The target is an SSCRP protein from leotiomyceta, possibly a single domain of it.

Target sequence: MKTFTITTSLALLVATISAAPSSKRQFDVSVTFNGADGASYFQAFPADDSVQPITNPLSVSSISSPGGGFCSFFGADGSETVVIGDETSIVAPPQVQVSGSCQTE

Starting nanobody, numbered sequentially rather than by an antibody scheme: DVQLQESGGGLVQAGGSLRLSCAASGSISLYTVSGWWRQAPGKEREFVARIERDIPPRLADSVKGRFTISIDSAENTLALQMNRLKPEDTAVYYCFAVQGRKYWGQGTQVTVSS

All structures and binding outcomes here come from computation, and none is measured.

The first design makes the substitution G100E in the binder's CDR3, and the modeled complex suggests that binding is essentially unchanged. G100 hydrogen-bonds through its backbone to target E80, whereas the glutamate only grazes that residue. Binder R45 also loses a hydrogen bond to target T104. These losses seem to cost little, but nothing is gained, so the starting sequence remains the working design.

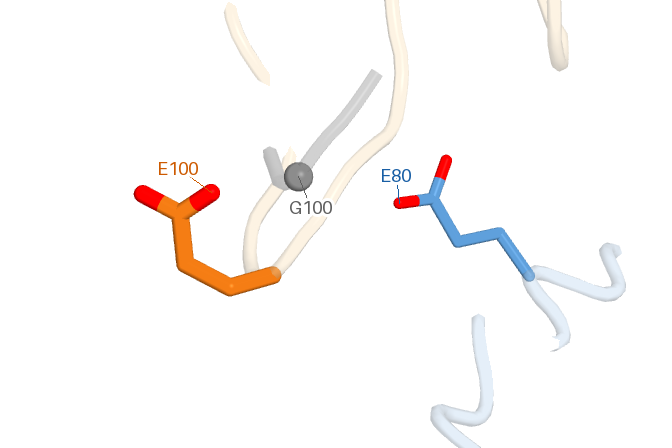
G100E beside target E80, with the old side chain in gray, the new one in orange and the target in blue. Only one of the repeated predictions is pictured each time, with dashes for its possible hydrogen bonds; some don't hold up in repeat predictions, and the text doesn't count them.

Taken on its own, R50W in CDR2 appears to disfavor predicted binding. The arginine forms a salt bridge with target E87 and a hydrogen bond to the backbone of target V82. Tryptophan makes neither and rests against target I84. Nearby, binder F47 and E52 gain packing contacts, while W37 and R45 each lose a contact. The new packing probably cannot repay the lost charge pair, and R50 stays.

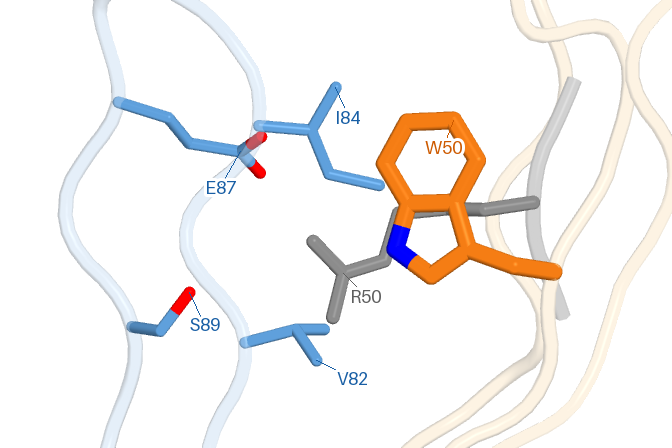
R50W with target V82, I84, E87 and S89.

K102S in CDR3 likely makes the nanobody a much looser binder. Lysine does several jobs here: it forms a salt bridge with target D49, hydrogen-bonds to target S101, and lies against target F70, C71 and Q103. With serine, the complex cannot be modeled reliably. A short, neutral side chain presumably supplies neither the reach nor the charge, so we keep K102.

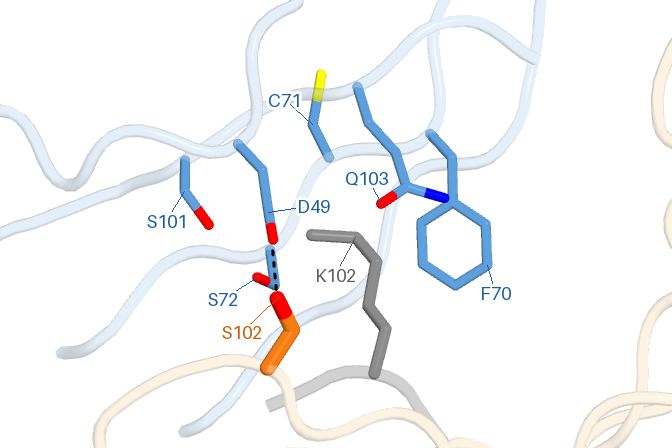
K102S with target D49, F70, C71, S72, S101 and Q103.

Our calculations indicate that T32V in CDR1 favors complex formation. Both side chains pack against target E80, so the contacts alone do not explain the gain. Valine has threonine's shape with a methyl in place of the hydroxyl, which may better suit the nonpolar stem of a glutamate. V32 enters the working design.

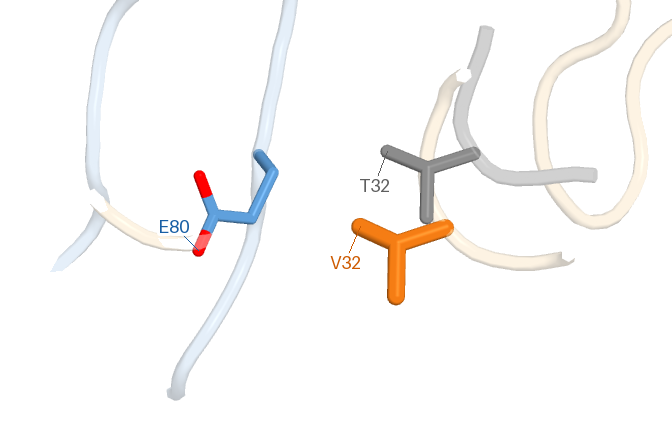
T32V beside target E80.

The modeled complex suggests that Y31S, next door in CDR1, tightens binding. Neither tyrosine nor serine holds a stable contact with the target. The effect may be indirect, perhaps through loop shape, but the contacts offer no explanation. S31 joins V32 in the working design.

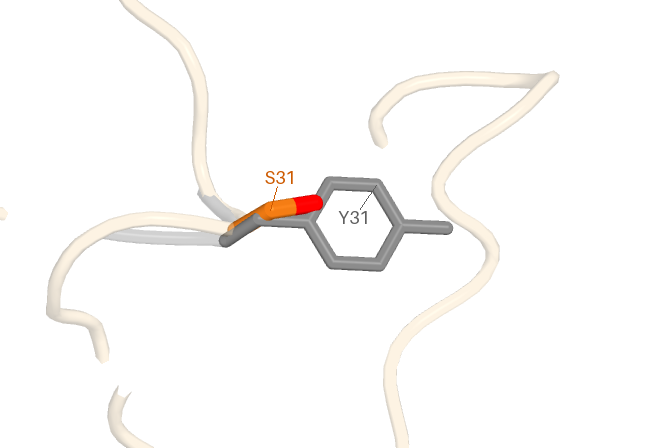
Y31S, with no target residue near enough to draw.

Taken on its own, V98W in CDR3 appears to disfavor predicted binding strongly. In the working design, the valine sits against target S72 and V82, both on strands. The tryptophan variant yields no dependable binding arrangement. A large double ring probably does not fit where a small branched side chain does, and we discard it.

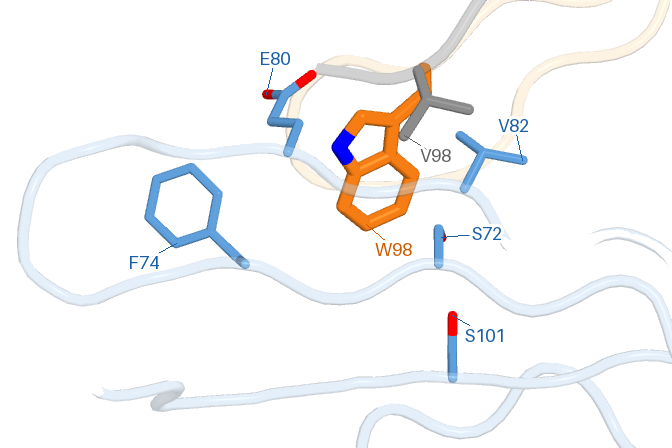
V98W with target S72, F74, E80, V82 and S101.

G100N likely makes the binder neither tighter nor looser than the working design. Asparagine keeps the backbone hydrogen bond to target E80 and adds no other contact. Together with the glutamate result, this suggests that the side chain at position 100 matters little. G100 stays.

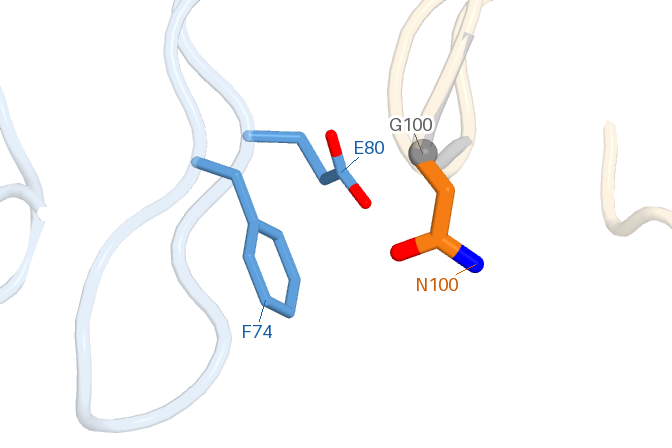
G100N with target F74 and E80.

Our calculations indicate that K102Y heavily disfavors complex formation. In the working design, the lysine retains its earlier contacts and also hydrogen-bonds to target S72 and the backbone of target S101. With tyrosine, the binder's placement becomes uncertain. Tyrosine has bulk and a hydroxyl but cannot form a salt bridge with target D49, so size alone seems insufficient. We retain the lysine.

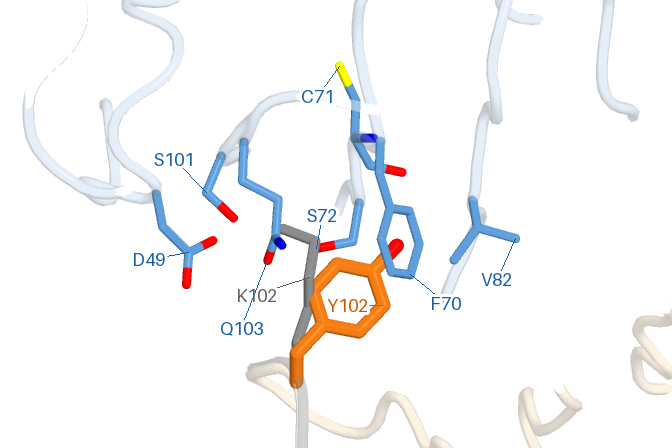
K102Y, overlaid on the earlier design's pose, with target D49, F70, C71, S72, V82, S101 and Q103.

The modeled complex suggests that F96R, at the base of CDR3, greatly loosens binding. The phenylalanine packs against target F70, as do binder W37, K102 and W104. The arginine variant gives no trustworthy pose. It probably breaks up an aromatic cluster and places a charge in nonpolar surroundings, so F96 stays.

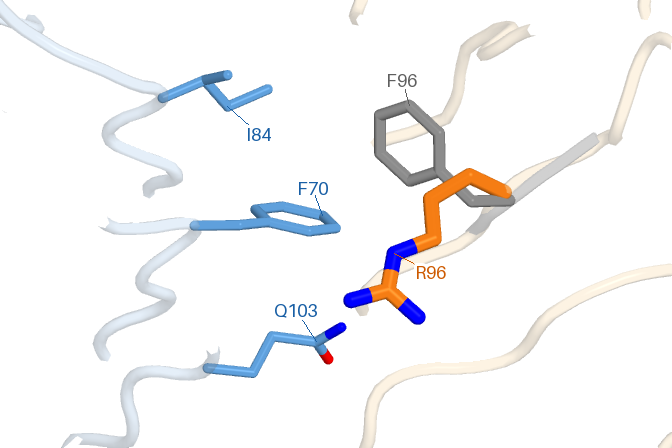
F96R, overlaid on the earlier design's pose, with target F70, I84 and Q103.

Taken on its own, K102N appears to disfavor predicted binding sharply, and again no reliable complex emerges. Asparagine can form hydrogen bonds, but it is shorter than lysine and offers no charge to target D49. As with serine and tyrosine, a polar group seems a poor stand-in for a positive one. The working design is unchanged.

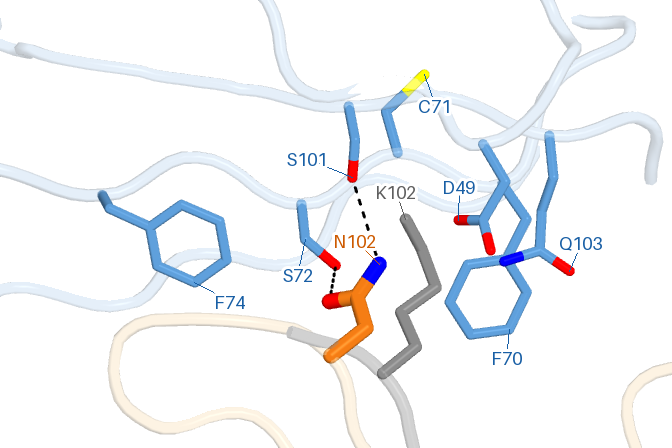
K102N with target D49, F70, C71, S72, F74, S101 and Q103.

V32M likely leaves the binder about as tight as the working design. Methionine lies against target E80 just as valine does, and binder K102 picks up packing with target S72. The position seems content with either nonpolar side chain, with no reward for extra length. We keep V32.

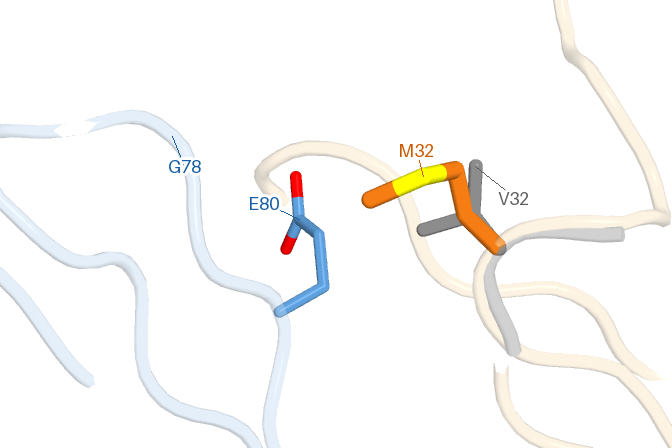
V32M with target G78 and E80.

Our calculations indicate that K102R is neutral toward complex formation. Arginine preserves the salt bridge with target D49, the hydrogen bonds to target S72 and S101, and the packing on target F70 and Q103. It trades packing on target C71 for S72 and C102, and adds a hydrogen bond to Q103. Of the replacements tried here, only this one is tolerated, which points to a long, positive side chain as the requirement. The added contacts bring no clear benefit, so K102 stays.

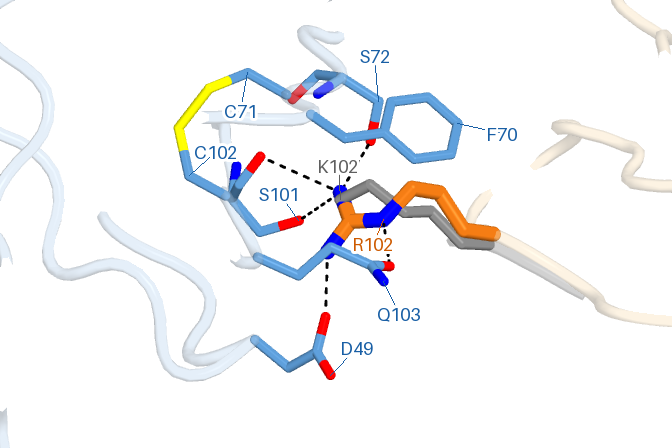
K102R with target D49, F70, C71, S72, S101, C102 and Q103.

The modeled complex suggests that R50S loosens binding substantially. In the working design, the arginine lies across target V82 and I84, pairs with target E87 and hydrogen-bonds to target S89. Serine keeps no lasting contact, and binder R45 loses its packing on target E105. Shortening the side chain removes packing and charge together, which probably explains the size of the loss. We keep R50.

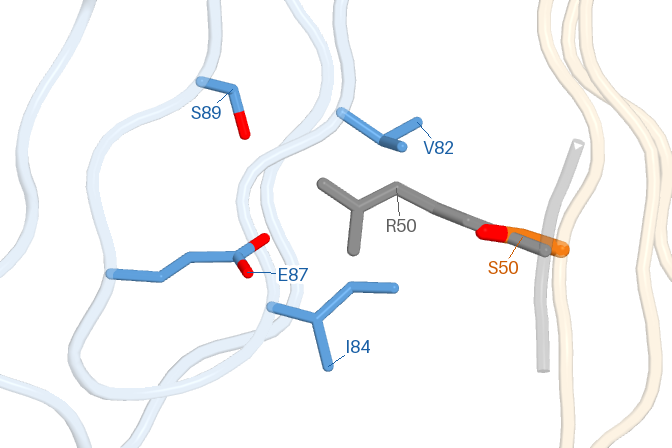
R50S with target V82, I84, E87 and S89.

Taken on its own, R50H also appears to disfavor predicted binding strongly. Histidine retains only the packing on target I84. Binder R58 gains a hydrogen bond to that residue's backbone, while binder R45 again loses contact with target E105. Histidine is shorter than arginine and mostly uncharged at neutral pH. Tryptophan, serine and histidine all forfeit the salt bridge to target E87, the likeliest shared cause, so R50 stays.

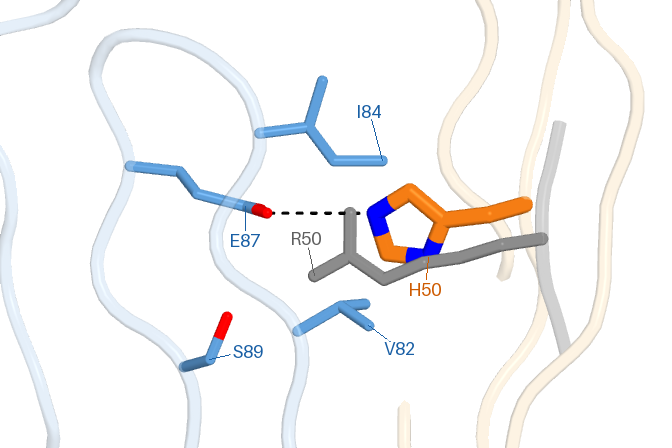
R50H with target V82, I84, E87 and S89.

V98T likely makes the nanobody a tighter binder. Threonine gives up valine's packing on target S72 and V82 and forms a hydrogen bond to target E80, while binder K102 gains packing on S72. This reverses the chemical swap made at position 32. Here the hydroxyl finds a partner, which plausibly accounts for the gain with little change in size. T98 enters the working design.

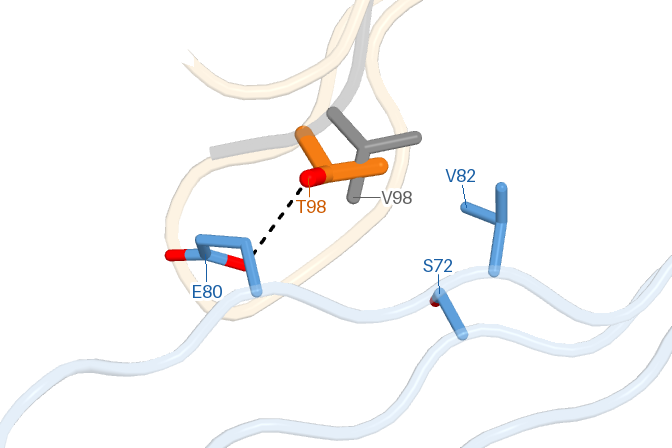
V98T with target S72, E80 and V82.

Our calculations indicate that T98Y strongly disfavors complex formation. The threonine hydrogen-bonds to target E80, but the tyrosine variant has no dependable pose. Tyrosine also carries a hydroxyl, though at the far end of a ring. As with tryptophan, the likely problem is bulk, and T98 stays.

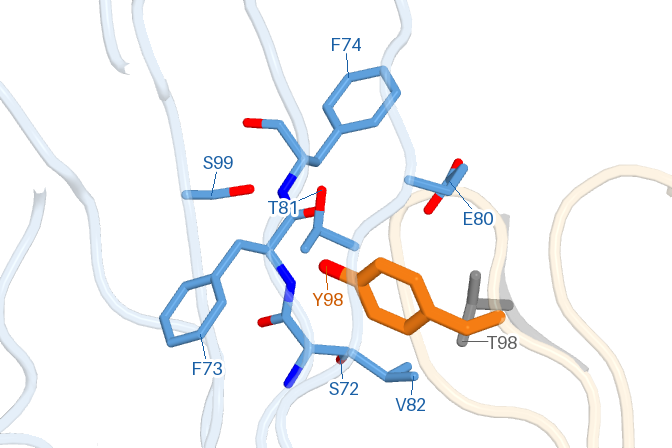
T98Y, overlaid on the earlier design's pose, with target S72, F73, F74, E80, T81, V82 and S99.

The best design overall carries Y31S, T32V and V98T, and is predicted to bind far better than the starting nanobody.

Final sequence: DVQLQESGGGLVQAGGSLRLSCAASGSISLSVVSGWWRQAPGKEREFVARIERDIPPRLADSVKGRFTISIDSAENTLALQMNRLKPEDTAVYYCFATQGRKYWGQGTQVTVSS

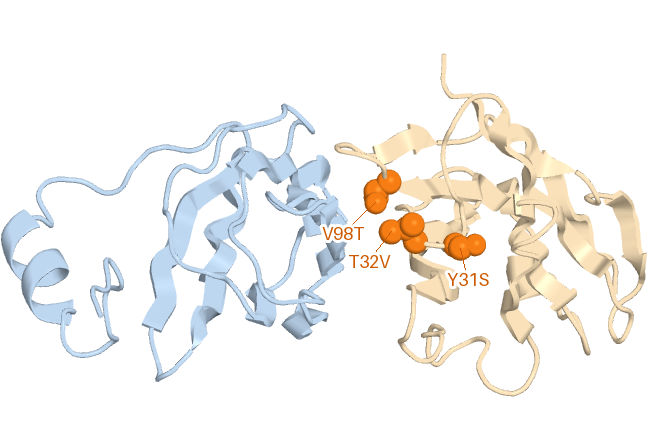
The final complex, with the target in pale blue, the binder in pale orange and the side chains that differ from the start as orange spheres.

For this target, the predictions favor a nonpolar center with positive charges around it. Binder F96, W37 and W104 cover target F70, while binder W37, F47 and V33 extend the packing over target I84 and V82. Of these binder positions, only 96 is tested, and it fares much better with phenylalanine than with arginine. Long, positive side chains are favored at binder position 102, where lysine or arginine pairs with target D49, and at position 50, where arginine pairs with target E87 alongside binder R58.

Near target E80, the predictions favor a small hydrogen-bond donor at binder position 98 and a nonpolar side chain, valine or methionine, at 32. Position 100 is permissive, and serine is preferred to tyrosine at 31 for reasons the contacts do not reveal. The changes to avoid are removing the positive charge at 50 or 102, putting arginine at 96, and placing a large aromatic ring at 98.